The target is a RapZ C-terminal domain-containing protein from Actinomycetes.

Target sequence: MTNAPLVRIVSFGYGHDDPPTATITYDLRVLFRNPHRDPAMRYLTGLDDAVYTHVLATPGIERVATNAADTARGLLADTGGPIVIATGCVGGRHRSVGMARRIAEHLHAAGTDVDIDHRDVHRDVLPTVTHRAH

Starting nanobody binder, numbered sequentially along the chain: EVQLLESGGGEVQPGGSLRLSCAASGFTISGYTLSWYRQAPGKQREWVSVIRWDGSTRYAESVKGRFTISRDNAKNTLYLQMSSLRAEDTAVYYCAKDPVRPSKSALYWGQGTLVTVKP

The predicted pose of the binder on its target:
Amino acid sequence: MTNAPLVRIVSFGYGHDDPPTATITYDLRVLFRNPHRDPAMRYLTGLDDAVYTHVLATPGIERVATNAADTARGLLADTGGPIVIATGCVGGRHRSVGMARRIAEHLHAAGTDVDIDHRDVHRDVLPTVTHRAH
Amino acid sequence: EVQLLESGGGEVQPGGSLRLSCAASGFTISGYTLSWYRQAPGKQREWVSVIRWDGSTRYAESVKGRFTISRDNAKNTLYLQMSSLRAEDTAVYYCAKDPVRPSKSALYWGQGTLVTVKP
């Protein structure tokens, strides 16, 4: 029998499908608005190291990532899990992906196994329109 | 240590089929989200498909209906079944686990396996 991780992190875009069900959801739209809209980064994602570095340089991101990882570890120890952390931004490609990656790095460094699901990272770049049903 | 080893690439005629394998070690694939990517000569890496921890799958539009991602938990192996192959599918194919280690890469990558679809 194989072990599945008891902590999962889901990055997503509010401009796509409904937010995932999670133990804690971090809404990065309001707290970390105004990421640079560098044209060189428009078609990259938070999986690219340049975007990741840019996201991590945003004031407050590292504090949230550290505290989210500590909280997930504590809740896992206290409850037995599973623990789901969701990170959301508008498109689900940059801030949410970078945050999810950083939380996972902290968890890994602390010896906690984790799965990362970047739900919307490969979806099309959103225009300024809201979510539409098909 | 997480390791991914792709195999099954080769030369194939247009319209042909291949099955790629990605043998995983250092973790149990059944609990994780895993992906295939590809890189054609002179191009950037392109996402191909994902299978999530719950078994749900998604595909790039360019391969939808022709490729099927799957896994065999007993063999700890991820697969990509490719059919109706076209010249534009020629690429080195990589399996990937979203990385949790602080590395220069966002994803753990295998060494890749070359698929060549003859013109």

All structures and binding effects here are computed and would need confirming by experiment.

## Step 1: serine at 33

For T to S at position 33, in the binder's CDR1 loop, the model expects binding to fall. Both residues hydrogen-bond through backbone and side chain to D115 on a target strand, so the contacts do not explain the loss. Threonine's branched shape may help steady this pairing, and T33 stays.

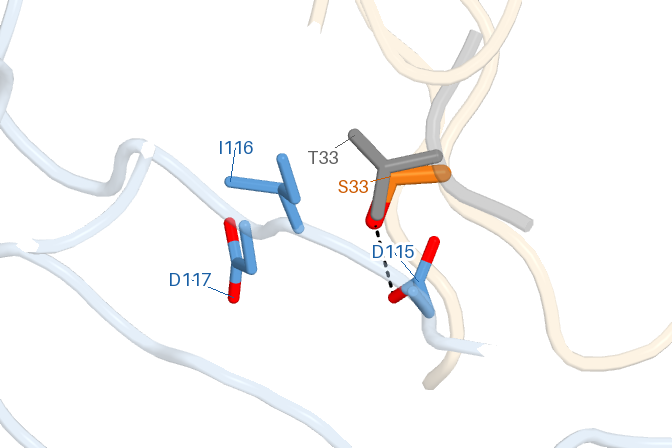
T to S at position 33, with the old side chain gray, the new one orange and target D115, I116 and D117 blue. The close-ups each come from a single predicted structure, whose polar contacts are dashed; a bond that most other predictions lack is treated as absent in the text.

## Step 2: histidine at 32

Y to H at position 32, in CDR1, is likely a setback. Binder Y32 lies against target P5, D113 and D115 and hydrogen-bonds to D113. Histidine keeps only the P5 contact, probably because its reach is shorter, and is not adopted.

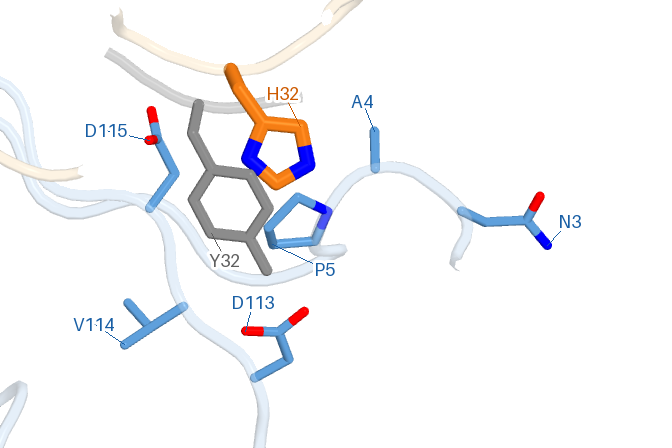
Y to H at position 32, with target P5, D113 and D115.

## Step 3: isoleucine at 100

Incorporating V to I at position 100, in CDR3, is not expected to alter affinity. Valine rests against target I116, and isoleucine reaches H108 as well. The site appears to accept the extra carbon without rewarding it, so valine stays.

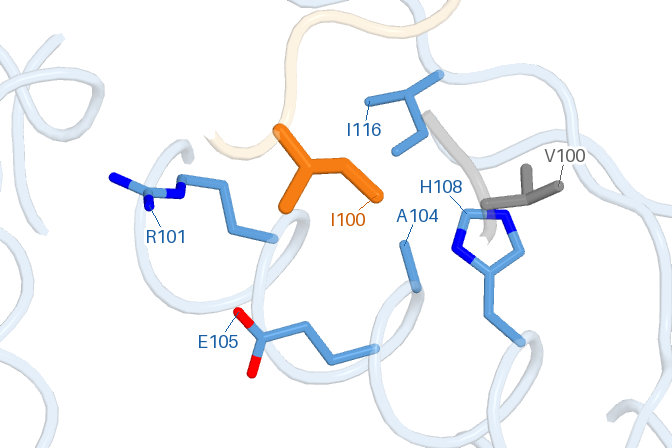
V to I at position 100 near target H108 and I116, with the old binder overlaid on the new pose.

## Step 4: glycine at 104

The prediction is that K to G at position 104 leaves binding unchanged. Neither residue makes a lasting target contact from this part of CDR3, which may be why the side chain is dispensable. The substitution is not kept.

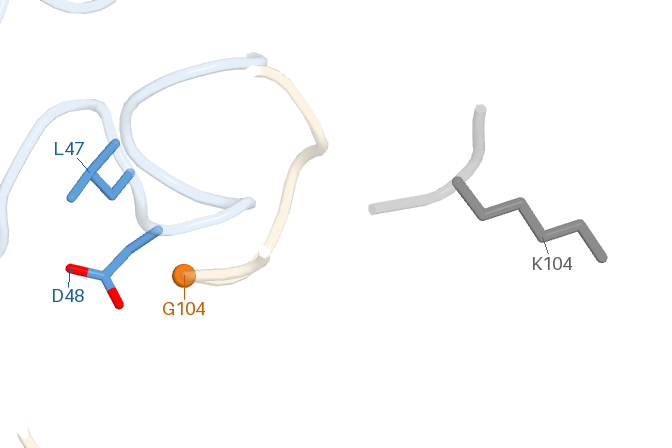
K to G at position 104 near target L47 and D48, with the old binder overlaid on the new pose.

## Step 5: arginine at 33

With T to R at position 33, the modelled binder holds the target far less firmly. Threonine hydrogen-bonds to target D115, whereas the arginine variant cannot be placed reliably and is dropped. A positive charge might seem suited to the nearby aspartates, but arginine is probably too long to fit.

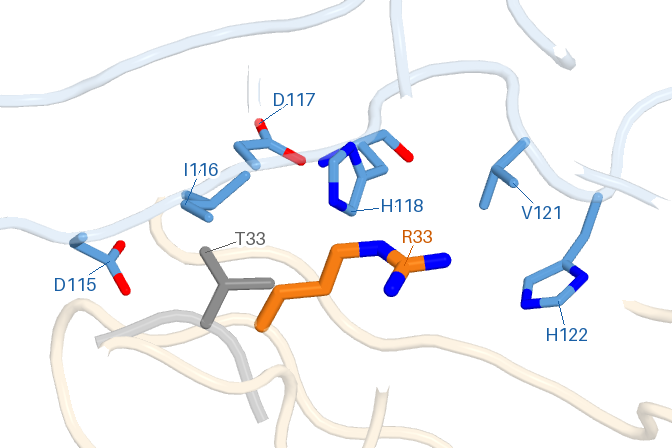
T to R at position 33, with target D115, D117 and H122.

## Step 6: proline at 33

Predicted affinity after T to P at position 33 stands far below that of the best design so far. No dependable complex emerges, and threonine stays. Proline lacks both a backbone NH and a hydroxyl and constrains the chain, which plausibly breaks the pairing with target D115.

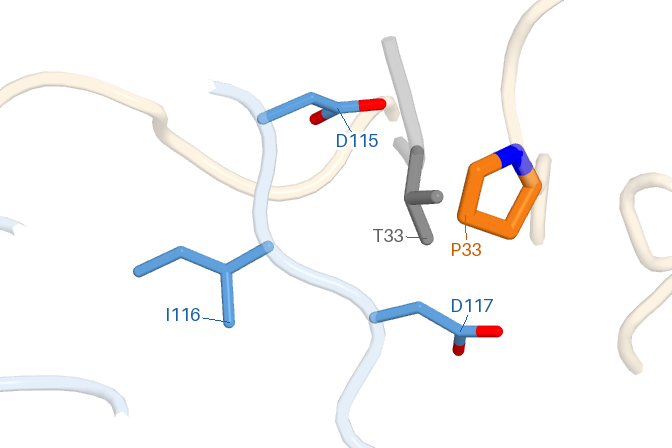
T to P at position 33, with target D115, I116 and D117.

## Step 7: methionine at 33

For T to M at position 33, the model expects binding to fall sharply. The binder's placement is again uncertain, and the substitution is discarded. Because uncharged methionine fares like arginine, length seems a likelier problem than charge beside target D115.

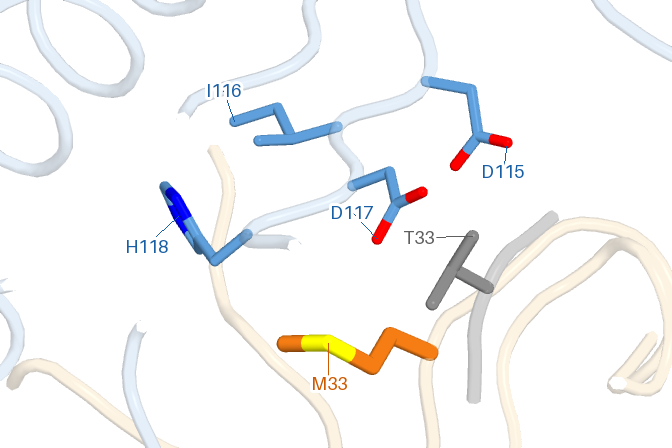
T to M at position 33, with target D115 through H118.

## Step 8: arginine at 32, proline at 106

Y to R at position 32 with A to P at position 106 is likely a wash. Binder R32 keeps the contact with target P5, forms a salt bridge with D113 and hydrogen-bonds to the N3 backbone, but leaves D115. In CDR3, proline loses alanine's faint contacts with target L47, D49 and R101. Binder T28 and P102 newly meet target M1 and E105, respectively. The substitutions may offset each other or both be neutral, and the pair is not adopted.

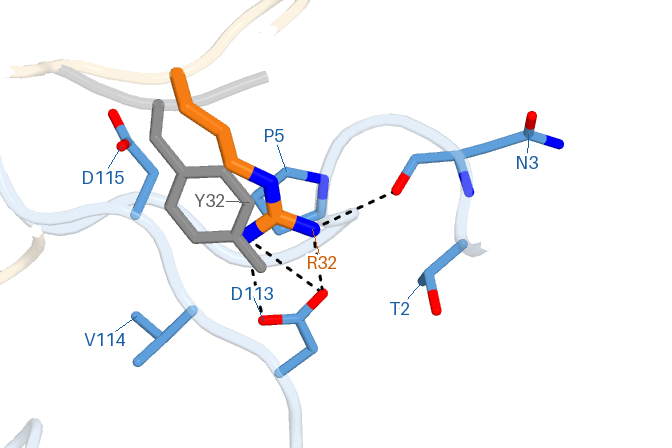
Y to R at position 32, with target N3, P5 and D113.

## Step 9: phenylalanine at 106

Incorporating A to F at position 106 is predicted not to alter affinity. Alanine grazes target L47, D49 and R101, while the aromatic ring finds no stable partner. The added bulk apparently goes unused and is not kept.

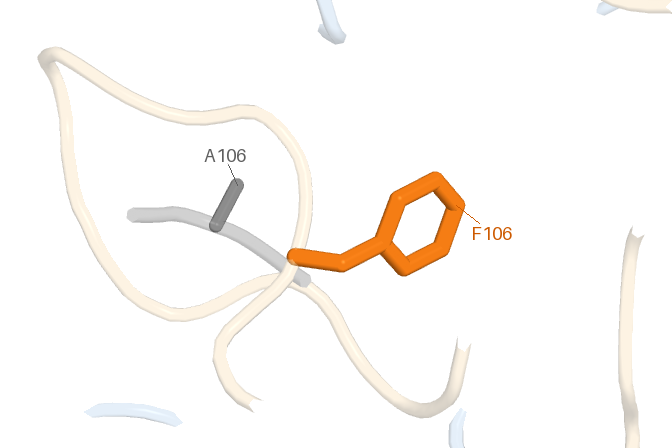
A to F at position 106, with the old binder overlaid on the new pose and no target residue close enough to draw.

## Step 10: alanine at 31, phenylalanine at 52

The expectation is that G to A at position 31 with R to F at position 52 greatly weakens binding. Beforehand, binder G31 in CDR1 brushes target A4, P5 and D115, and binder R52 in CDR2 forms a salt bridge with target D117. The variant has no reliable placement and is dropped. Crowding at 31 or a nonpolar ring beside the aspartate could be responsible, but the effects cannot be separated.

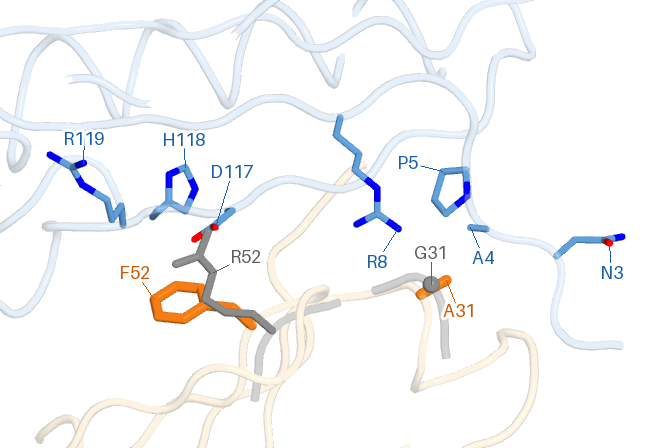
G to A at position 31 and R to F at position 52, with target A4, P5 and D117.

## Step 11: valine at 33, histidine at 58

With T to V at position 33 and R to H at framework position 58, the modelled binder holds the target about as firmly. Valine keeps the backbone hydrogen bond to target D115, loses the side-chain one and rests against D117. Histidine gives up arginine's bond to the target R119 backbone and its contact with like-charged R123. Binder R52 takes over that bond, and binder W53 gains target V10 and D115.

The pair is not kept. Its tolerance suggests that shape matters more than the hydroxyl at 33, although the second substitution clouds that reading.

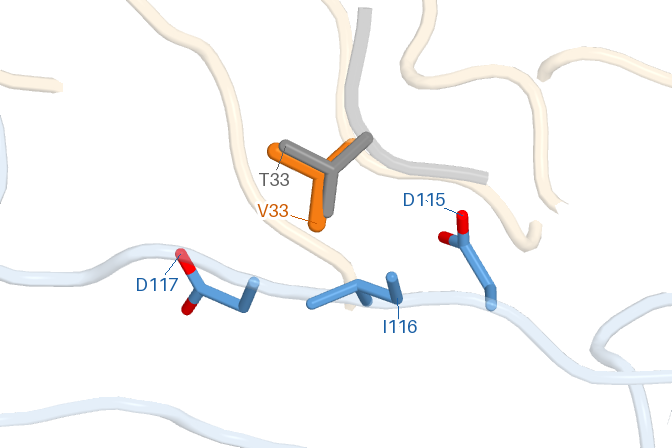
T to V at position 33, with target D115, I116 and D117.

## Step 12: serine at 106

Predicted affinity after A to S at position 106 stands above that of the best design so far. Serine settles against R101 on a target helix, which alanine only grazes. A small polar group may suit this charged patch better than a methyl or an aromatic ring. The substitution is carried forward.

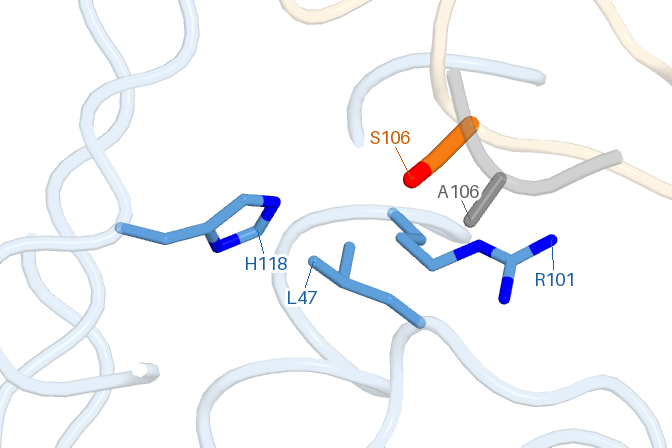
A to S at position 106, with target L47, R101 and H118.

## Step 13: tryptophan at 30

For S to W at position 30, in CDR1, the model expects binding to hold. Serine lightly touches target N3 and A4, while tryptophan lies against T2. Contact with a possibly mobile chain end may be worth little, and serine stays.

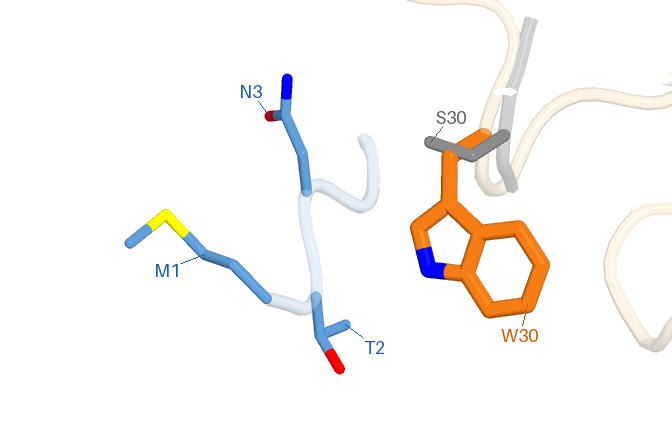
S to W at position 30, with target M1, T2 and N3.

## Step 14: arginine at 32, serine at 52

Y to R at position 32 with R to S at position 52 is likely an improvement. Binder R32 again keeps target P5, bonds to the N3 backbone and replaces tyrosine's hydrogen bond to D113 with a salt bridge. At 52, a salt bridge to target D117 and contact with R119 give way to a hydrogen bond to D117.

Binder W53 loses its hydrogen bond to target D117 but spreads over I9, V10 and D115. Binder G31 loses a backbone bond to target R8, and binder R58 is no longer close to positively charged target R123. The smaller residue at 52 may let the tryptophan settle onto the target strands, though neither substitution is tested alone. Both are carried forward.

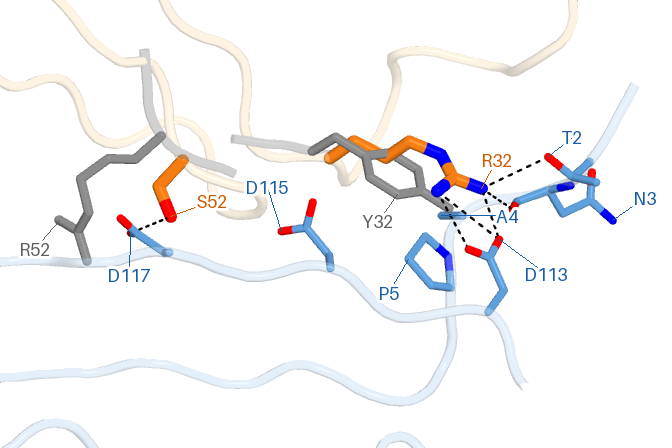
Y to R at position 32 and R to S at position 52, with target N3, P5, D113 and D117.

## Step 15: aspartate at 99

Incorporating P to D at position 99, in CDR3, is predicted to boost affinity. Neither residue contacts the target consistently, but binder V100, R101 and S106 pick up contacts with target helix residues A104, H108 and R101, respectively. Replacing the rigid proline may let the loop fit the helix more closely. The substitution is carried forward.

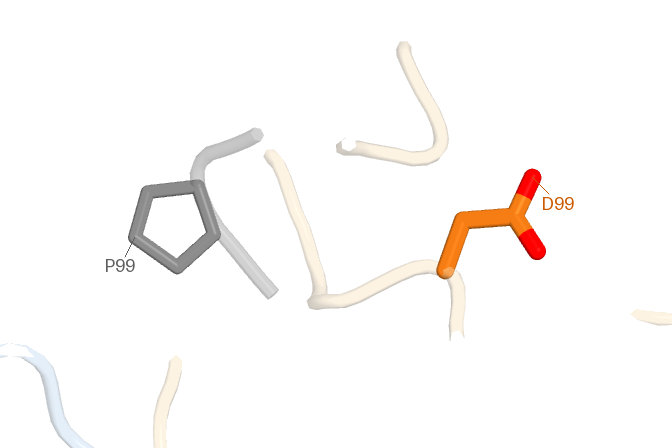
P to D at position 99, with the old binder overlaid on the new pose and no target residue close enough to draw.

## Step 16: leucine at 102

The prediction is that P to L at position 102, in CDR3, weakens binding. Proline skims target E105 and H108, and leucine only skims target R101. Binder S106, however, loses its packing and hydrogen bond with target L47, suggesting that this proline supports the loop's shape. Proline stays.

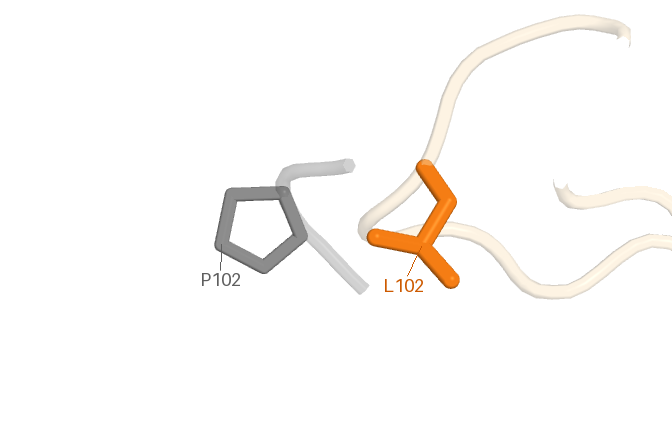
P to L at position 102, with the old binder overlaid on the new pose and no target residue close enough to draw.

## Step 17: arginine at 104

With K to R at position 104, the modelled binder holds the target about as firmly. Lysine makes glancing contact with target D49 and R101, and arginine with only the latter. As with glycine, the position seems peripheral, and lysine stays.

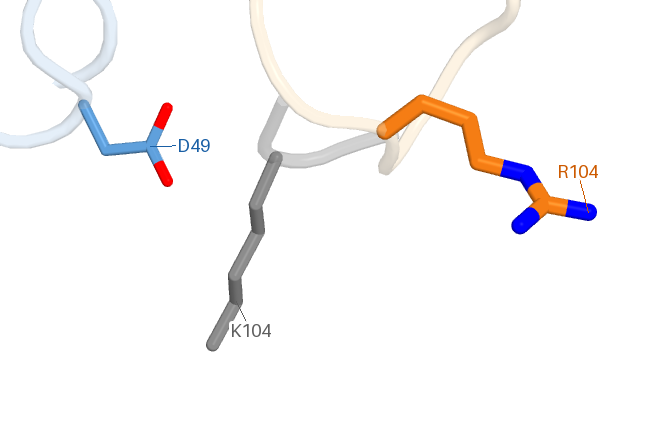
K to R at position 104, with target D49.

## The final design and what the target favors

The best design overall combines Y to R at position 32, R to S at position 52, P to D at position 99 and A to S at position 106. It is predicted to bind far better than the starting nanobody, with a confidently modelled interface.

Final sequence: EVQLLESGGGEVQPGGSLRLSCAASGFTISGRTLSWYRQAPGKQREWVSVISWDGSTRYAESVKGRFTISRDNAKNTLYLQMSSLRAEDTAVYYCAKDDVRPSKSSLYWGQGTLVTVKP

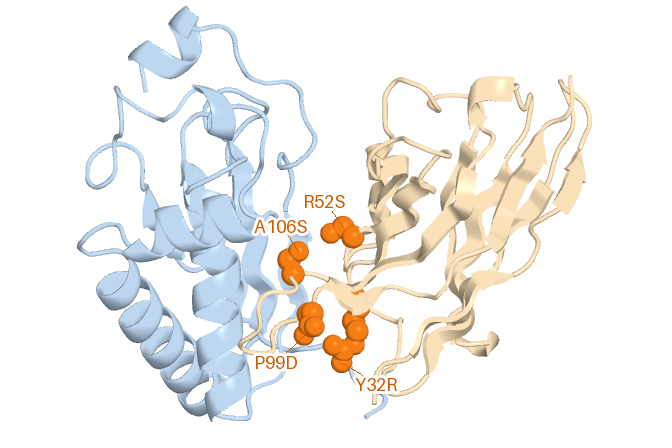
The final complex, with the target pale blue, the binder pale orange and side chains that differ from the start as orange spheres.

The predictions favor a binder that follows the target's acidic stretch from D113 to D117. Binder R32 pairs with target D113, a small branched residue at 33 bonds to D115, and binder S52 and R58 engage D117. Aromatic and aliphatic side chains surround these bonds: binder W53 covers target R8 to V10, binder Y37 and W47 meet target H122, and binder V100 sits between target I116 and the helix. In CDR3, the predictions favor aspartate at 99, proline at 102 and a small polar residue at 106 beside target L47 and R101.

They disfavor long side chains or proline at 33 and the combination of alanine at 31 with phenylalanine at 52 most strongly, followed by serine at 33, histidine at 32 and leucine at 102. The bulkier residues tried at 30, 100 and 104, like phenylalanine at 106, bring no predicted gain.